The target is a DUF3224 domain-containing protein from Virgisporangium.

Target sequence: MPSSTTPFSIEDWEPHAVDGTGETSALGRVVFRKVYKGDDLAGTAVATMLNCGQIAYTAMERVTGTLGGRTGSFVLMHSAGPDADQPEVATGVIVAGSGTGDLTGLTGRMEIRHGEDGPELFLEYEHADTVS

Starting minibinder: MKELFIKMLREAKEVLEEAKKSGDKRLIRKRVNVYLDLKAIREKGMKKTFGKNMPKEYYEVEELVKELRKQ

Here is the predicted structure of the unmutated complex.
């Protein structure tokens, strides 16, 4: 299975209060955009996140661009911060069935990592026509 | 926007302090990783809002994160 690690940056973000409790665990909703500038993944994304204060979050984002030389879009779904037997880093998947264009049938898994130069997306993925 | 960022930083510090108090290293790493994920999202807005004069809450949280990452 091919894999890559791609640095990304946030261009815009727009936070919204959801429940208005004033508590440190209050729900928020954040809309933001990403830019991915890597050799394997290059493109832009639009994302929506629901956060529980600064404790945990879940997010979905549509990435549009080129992955492994193929052009199209796909959706990532990931979360971070749940307690007990959950991963220490943000983890998720490429949503099966979300691929478009030359990325139709794309599947995979993801992590958010923090390297020396800031945040990075790890992908391990498989194209529909790849023999595994 | 200043008030929103300062509130976020205070909440982050509280979350990290509680994790530290627990002594649970796995929980501490989880909370640090969420902090870094959320920092990446707000960082550009914070720089635009505060310029070179970040609020004291920023430095307090960053120092705590540095301490926790040494472990």
């Amino acid at each position: 299975m091919p894999s890559s690690t791609t640095p990304f940056s946030i261009e815009d973000w727009e936070p919204h209060a959801v429940d208005g409790t004033g508590e440190t665990s209050a729900l928020g909703r954040v809309v933001f955009r990403k830019v991915y500038k890597g050799d394997d993944l290059a493109g832009t994304a639009v994302a929506t996140m629901l956060n529980c204060g600064q404790i945990a979050y879940t997010a979905m984002e549509r990435v549009t661009g080129t992955l492994g030389g193929r052009t199209g879009s796909f959706v990532l779904m990931h979360s971070a911060g749940p307690d007990a037997d959950q991963p220490e880093v943000a983890t998720g998947v490429i949503v099966a069935g979300s691929g478009t264009g030359d990325l139709t049938g794309l599947t995979g898994r993801m992590e958010i990592r923090h390297g020396e130069d800031g945040p990075e997306l790890f992908l391990e993925y498989e194209h529909a026509d790849t023999v595994s | 926007m200043k008030e929103l960022f300062i509130k976020m930083l205070r909440e982050a510090k509280e979350v990290l302090e509680e994790a530290k108090k627990s002594g649970d290293k796995r929980l501490i790493r989880k909370r640090v990783n969420v902090y870094l994920d959320l920092k990446a999202i707000r960082e550009k807005g914070m720089k635009k809002t505060f310029g070179k004069n970040m609020p004291k809450e920023y430095y307090e949280v960053e120092e705590l994160v540095k301490e926790l990452r040494k472990q």

Nothing here has been measured: every structure and every effect on binding is a computed prediction.

After the edit Lys30 to Arg, does the binder hold the target more or less avidly? Lys30, in the binder's second helix, hydrogen-bonds to the backbone of a target loop at Pro82, Ala84 and Gln86.

Prediction: Apparently neither, so the starting design remains the parent. Arginine makes the same bonds, suggesting that either long, positive side chain suits these backbone oxygens.

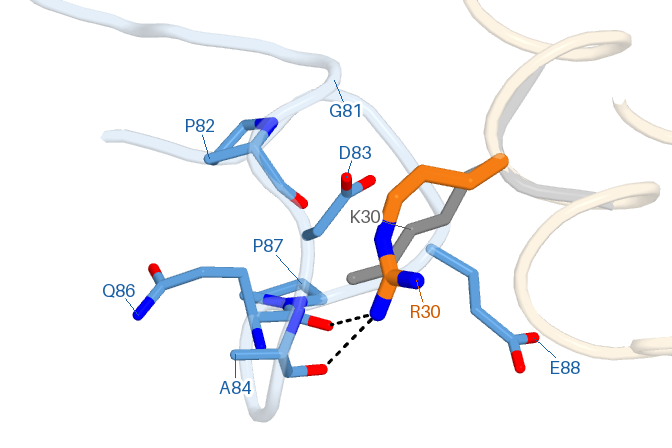
Lys30 to Arg beside target Pro82, Ala84 and Gln86, with the old side chain gray, the new one orange and target residues blue. Only one of the repeated predictions is pictured each time, with dashes for its possible hydrogen bonds; a bond that most other predictions lack is treated as absent in the text.

Which way does affinity shift when Lys30 to Arg is joined by Glu11 to Lys, Arg31 to Lys and Leu38 to Ile? Binder Glu11 rests on target Thr24, Arg31 forms a salt bridge with target Asp83, and Leu38 lies against target Met49, Gln54 and Tyr57.

Prediction: Downward, and the variant is dropped. Lys31 loses the salt bridge, Ile38 loses Met49, and binder Phe5 and Met8 leave target Trp13. Any of these could contribute.

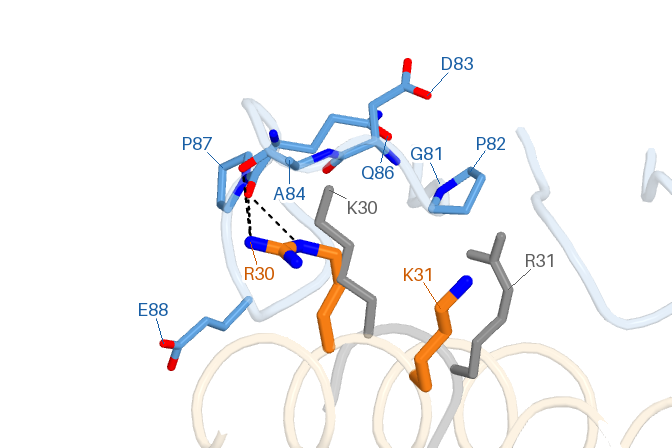
Lys30 to Arg and Arg31 to Lys near target Pro82, Asp83 and Ala84.

Is it true that Leu38 to Met, at that same patch of target Met49, Gln54 and Tyr57, would leave binding unaffected?

Prediction: Yes, essentially, and the parent stays. Methionine gives up Met49 but still reaches the other two, which seems to be enough.

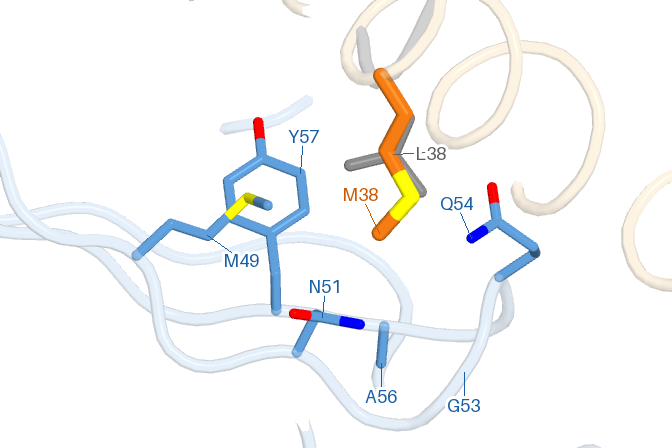
Leu38 to Met with target Met49, Gln54 and Tyr57.

Does Glu11 to Thr, where the binder's first helix meets target Thr24, leave binding increased, decreased or unchanged?

Prediction: Unchanged, and the edit is not kept. Threonine touches both Thr24 and Gln54 on the target, so the negative charge appears dispensable.

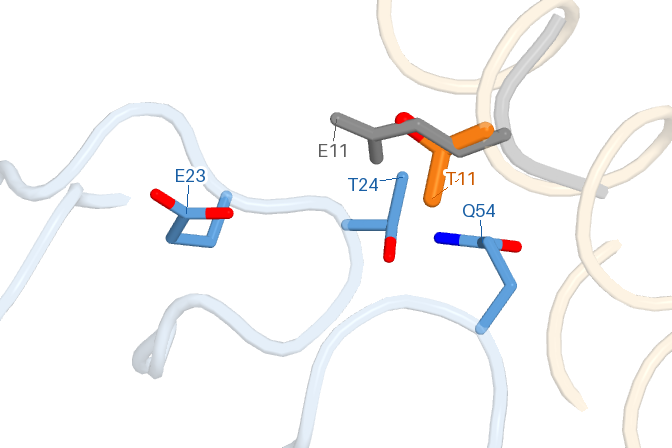
Glu11 to Thr with target Thr24 and Gln54.

Does Leu38 to Val hurt or help binding? The leucine spans target Met49, Gln54 and Tyr57.

Prediction: It hurts, so leucine stays. Valine only grazes Gln54, and binder Arg42 loses its hydrogen bond to that residue. Valine is probably too short for a space that leucine and methionine can reach across.

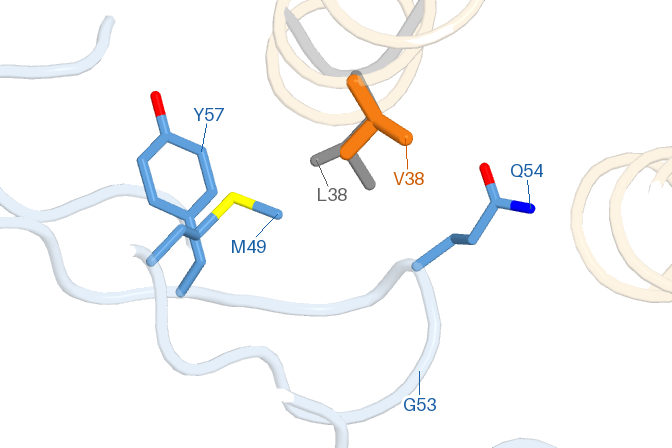
Leu38 to Val with target Met49, Gln54 and Tyr57.

Would Glu11 to Ala, Ala12 to Tyr, Arg26 to Glu and Arg42 to Glu together compromise the binder's hold? On the target, the old residues respectively touch Thr24, touch Gln54, pair with Glu88, and lean on Trp13 while bonding to Gln54.

Prediction: Yes, likely, and the parent stands. Glu26 puts a negative charge beside target Glu88, replacing a salt bridge with repulsion. That is a plausible cause, though Glu42 also loses the Gln54 bond and no edit is isolated.

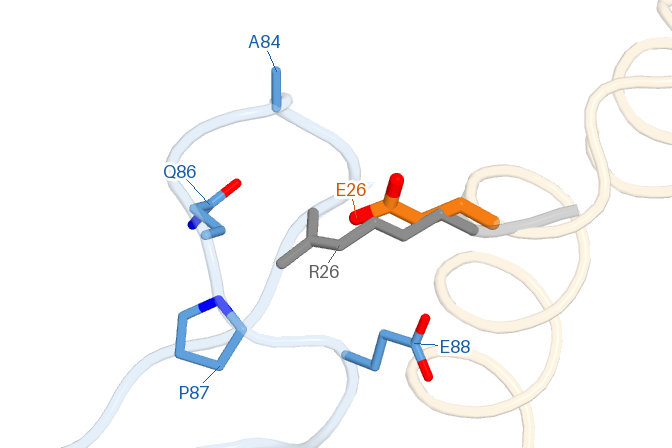
Arg26 to Glu near target Gln86 and Glu88.

After Arg42 to Tyr, does the binder bind more or less avidly? The arginine, in the second helix, lies on target Trp13 and hydrogen-bonds to target Gln54.

Prediction: More avidly, it seems, and this variant becomes the parent. Tyrosine keeps Trp13 without the hydrogen bond, and binder Leu27 now meets target Pro82. An aromatic ring may suit the tryptophan in this setting, but binder Met8 and Val15 lose contacts, so the gain is not fully explained.

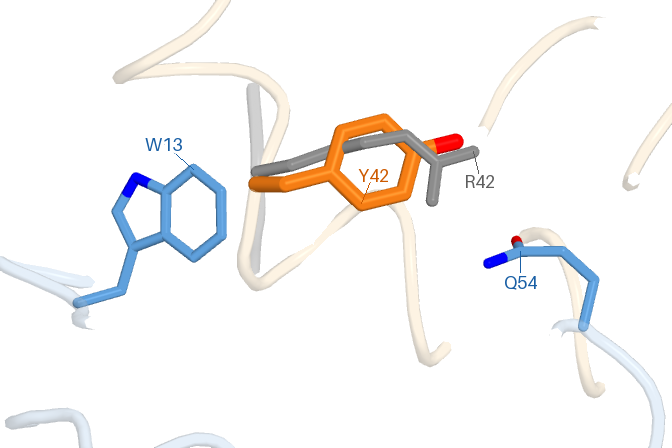
Arg42 to Tyr with target Trp13 and Gln54.

In which direction do Leu4 to Phe, Ala12 to Gly, Lys30 to Met and Tyr42 to Glu move affinity? On the target, Leu4 touches Pro15, Ala12 touches Gln54, Lys30 bonds to the backbone of Asp83 and Gln86, and Tyr42 covers Trp13.

Prediction: Sharply downward, and all are discarded. Met30 still lies along the loop but cannot donate those hydrogen bonds. Glycine may also loosen the first helix, and glutamate offers Trp13 less surface, so the cause could be shared.

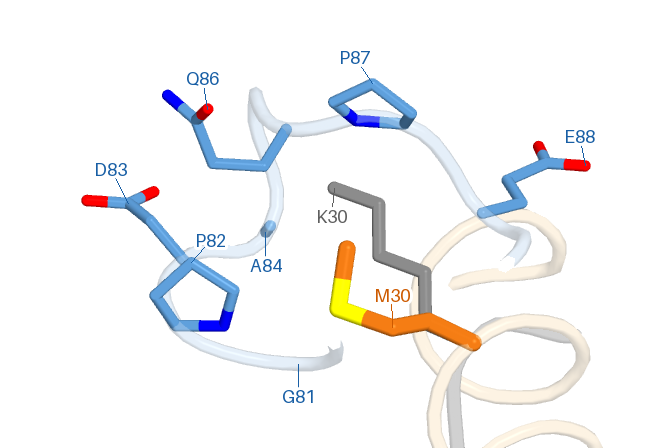
Lys30 to Met beside target Gly81, Asp83 and Ala84.

Would Gln71 to Leu leave binding unaffected? This residue ends the binder chain and has no lasting contact with the target.

Prediction: Yes, essentially, and the parent is retained. Leucine finds no partner either, as expected away from the interface.

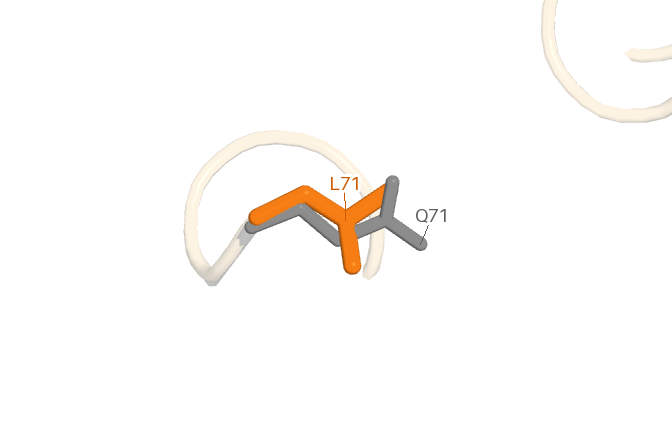
Gln71 to Leu, with no target residue close enough to be drawn.

Is binding increased, decreased or unchanged by Met8 to Ile, Glu14 to Arg, Val15 to Ile and Gly45 to Ala? Each old residue only brushes the target: Met8 at Gln54, Glu14 at Thr24, Val15 at Gln54 and Ile55, and Gly45 at Trp13.

Prediction: Increased, and all four edits join Tyr42 in the new parent. Ile8 settles against Trp13 and Gln54, Ile15 against Gln54 and Ile55, and Ala45 against Trp13, while Arg14 stays marginal. Nonpolar groups probably close small gaps, and alanine favors a helix more than glycine does, but no edit can be credited alone.

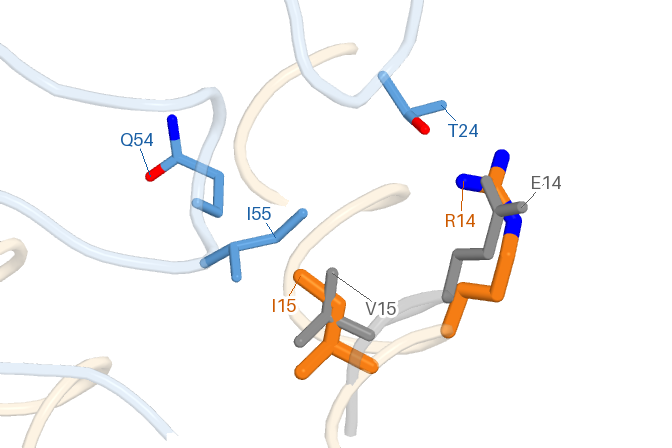
Val15 to Ile and Glu14 to Arg with target Thr24, Gln54 and Ile55.

Does Asp37 to Tyr help or hurt? The aspartate, midway along the second helix, hydrogen-bonds to target Tyr57 and His114.

Prediction: It hurts badly, and Asp37 stays. Tyrosine touches more of the target, including Phe8, Met49 and His78, and bonds to target Lys34, but it loses the original hydrogen bonds. Binder Ile8 also leaves Trp13. The bulky ring probably disrupts a precise polar fit, which extra contacts cannot replace.

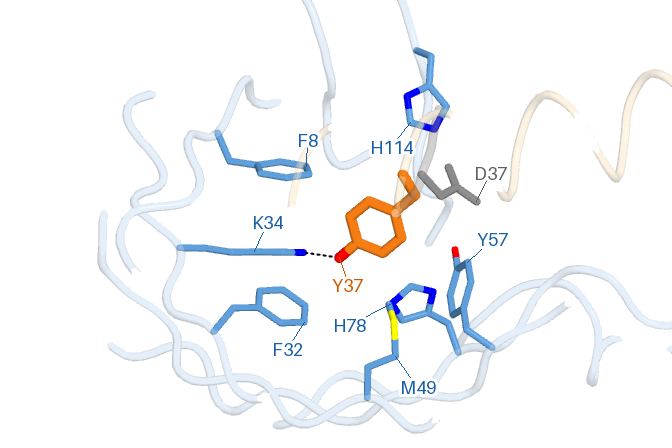
Asp37 to Tyr among target Lys34, Tyr57, His78 and His114.

Would reverting Tyr42 to Arg, on target Trp13, compromise the binder's hold?

Prediction: Unlikely; the hold stays about the same, and the parent keeps tyrosine. Arginine also lies on Trp13. The earlier advantage of tyrosine seems to depend on context, perhaps because Ile8 and Ala45 now help cover the tryptophan.

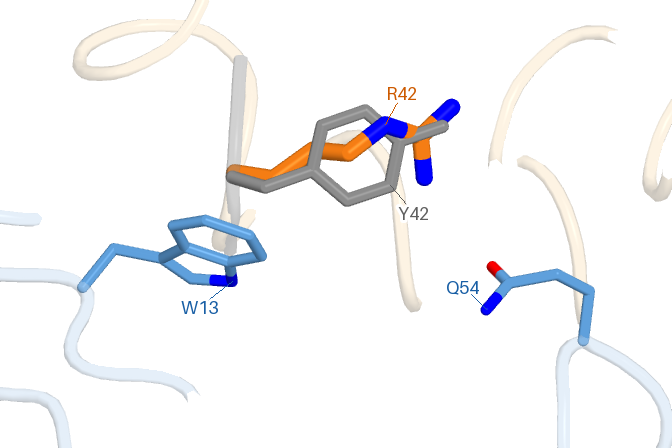
Tyr42 to Arg with target Trp13 and Gln54.

After Ile41 to Asp, is binding more or less avid? The isoleucine sits in a hydrophobic patch formed by target Trp13, Phe32 and Met49.

Prediction: Apparently neither, and the edit is left behind. Aspartate retains only Phe32, and binder Ile8 loses Trp13. A charge here would ordinarily be costly, and the contacts do not explain the tolerance.

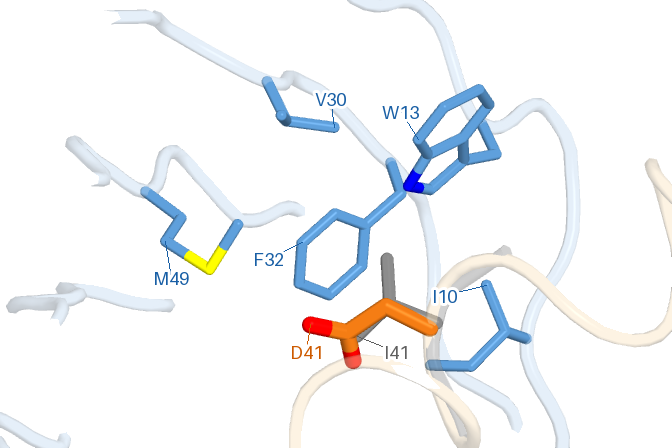
Ile41 to Asp with target Trp13, Phe32 and Met49.

Which way do Phe5 to Tyr, Ile8 to Leu, Arg26 to Gln and Tyr42 to Phe shift affinity? Phe5, Ile8 and Tyr42 all touch target Trp13, while Arg26 pairs with target Glu88 and bonds to the nearby backbone.

Prediction: Downward, so the parent holds. Tyr5 gains a hydrogen bond to Trp13, but Leu8 and binder Ala45 come off that ring, and neutral Gln26 hardly reaches Glu88. The lost salt bridge and looser packing are both reasonable suspects.

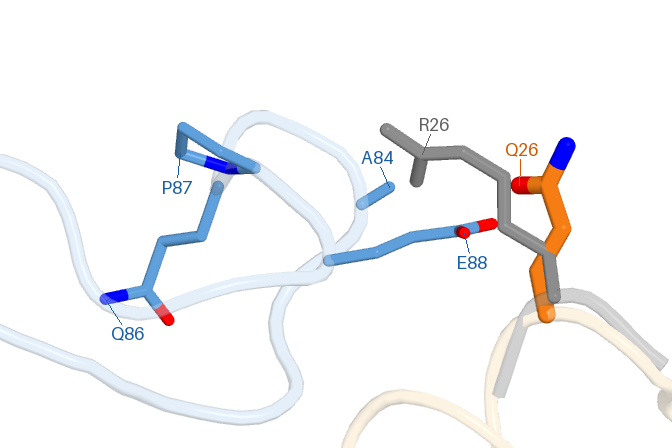
Arg26 to Gln near target Ala84, Gln86 and Glu88.

Is it true that Ala45 to Met would make no difference to binding? The alanine's methyl group touches target Trp13.

Prediction: Yes, essentially, and alanine stays. The longer side chain finds only the same partner, so a methyl appears sufficient.

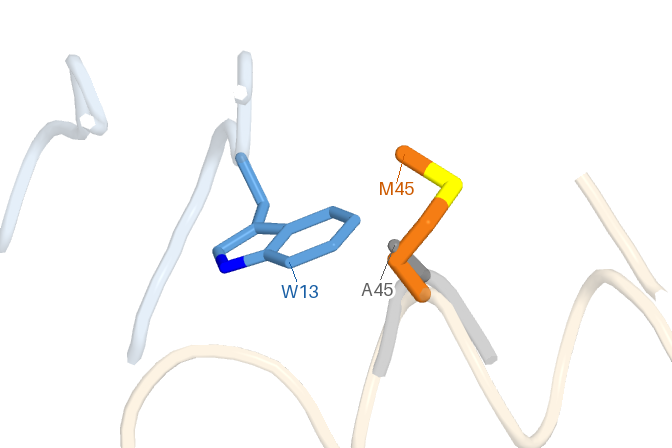
Ala45 to Met with target Trp13.

Does Leu36 to Phe, where the second helix rests against target His114, increase binding, decrease it or leave it unchanged?

Prediction: Unchanged, with no new parent. Phenylalanine also rests on His114, suggesting room for either hydrophobic shape. Binder Arg69 loses its bond to the His114 backbone at no evident cost.

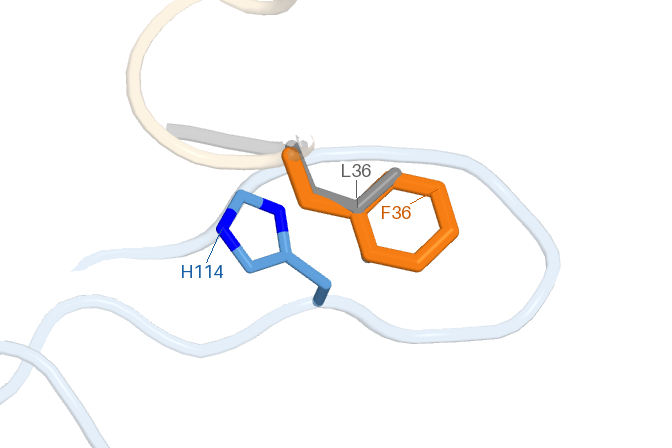
Leu36 to Phe with target His114.

Do Arg31 to Lys, Leu36 to Asp, Ala45 to Leu and Arg69 to Leu hurt or help? On the target, Arg31 touches Pro82, Leu36 touches His114, Ala45 touches Trp13, and Arg69, from the binder's third helix, bonds to the His114 backbone.

Prediction: They hurt severely, and the variant is dropped. The binder has no reliable modelled placement, so new contacts cannot be read. A charge replacing hydrophobic Leu36 might disturb the interface or the fold, but that is a guess.

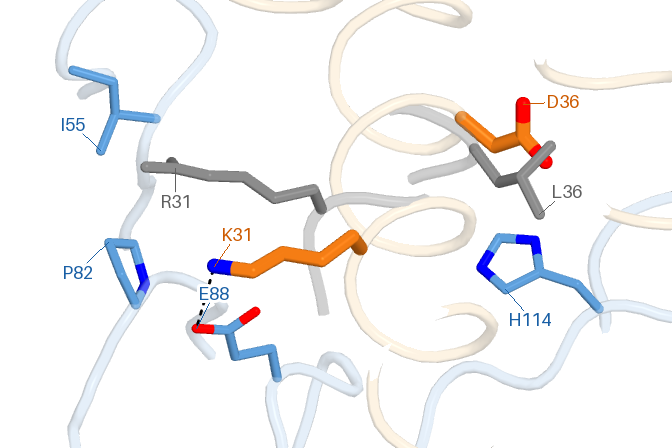
Arg31 to Lys and Leu36 to Asp with target Pro82 and His114.

Would Arg69 to Gln weaken the hold, given the arginine's hydrogen bond to the backbone of target His114?

Prediction: Unlikely; it probably stays the same, as does the parent. Glutamine makes no steady contact, so this bond seems to contribute little.

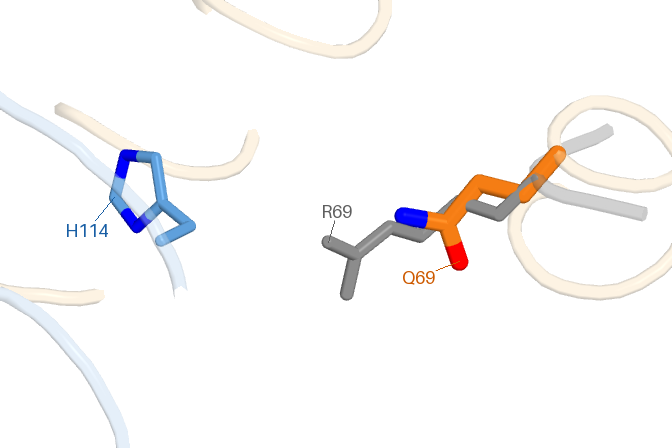
Arg69 to Gln with target His114.

After Tyr42 to Lys, again on target Trp13, does the binder bind more or less avidly?

Prediction: Apparently neither, and tyrosine is retained. Lysine also lies on Trp13. In this parent, a long positive side chain seems to serve as well as a ring.

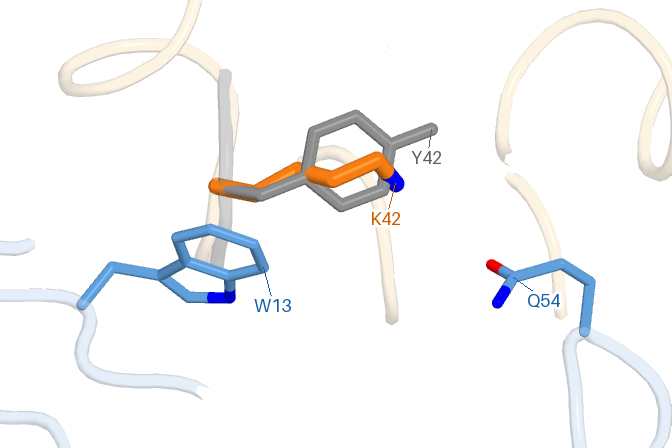
Tyr42 to Lys with target Trp13 and Gln54.

The best design carries Met8 to Ile, Glu14 to Arg, Val15 to Ile, Arg42 to Tyr and Gly45 to Ala. It is predicted to bind far better than the start, with a confidently modelled interface.

Final sequence: MKELFIKILREAKRILEEAKKSGDKRLIRKRVNVYLDLKAIYEKAMKKTFGKNMPKEYYEVEELVKELRKQ

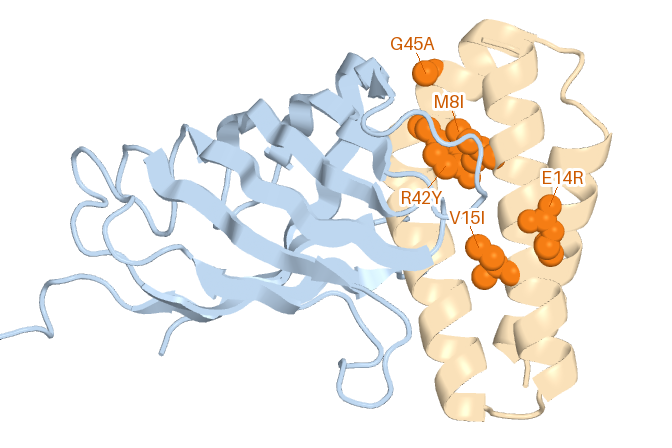
The final complex, with the target pale blue, the binder pale orange and side chains that differ from the start as orange spheres.

For this target, the predictions favor a second helix anchored by Asp37, bonded to target Tyr57 and His114, with leucine or methionine beside it at position 38. They also favor long, positive side chains facing the target loop from Pro82 to Glu88: lysine or arginine at binder position 30 and, on evidence from combined edits only, arginine at 26.

Nonpolar cover for target Trp13, Gln54 and Ile55 is favored too, supplied as a group by binder Ile8, Ile15 and Ala45. With these in place, position 42 accepts tyrosine, arginine or lysine, and 36 takes leucine or phenylalanine against target His114. Binder positions 11, 41, 69 and 71 each tolerate the single edit tried.

The clearest things to avoid are a bulky ring at 37 and a side chain as short as valine at 38. Acids at 26, 36 or 42 and a nonpolar residue at 30 are also suspect, though each appears only alongside other edits in variants predicted to bind worse.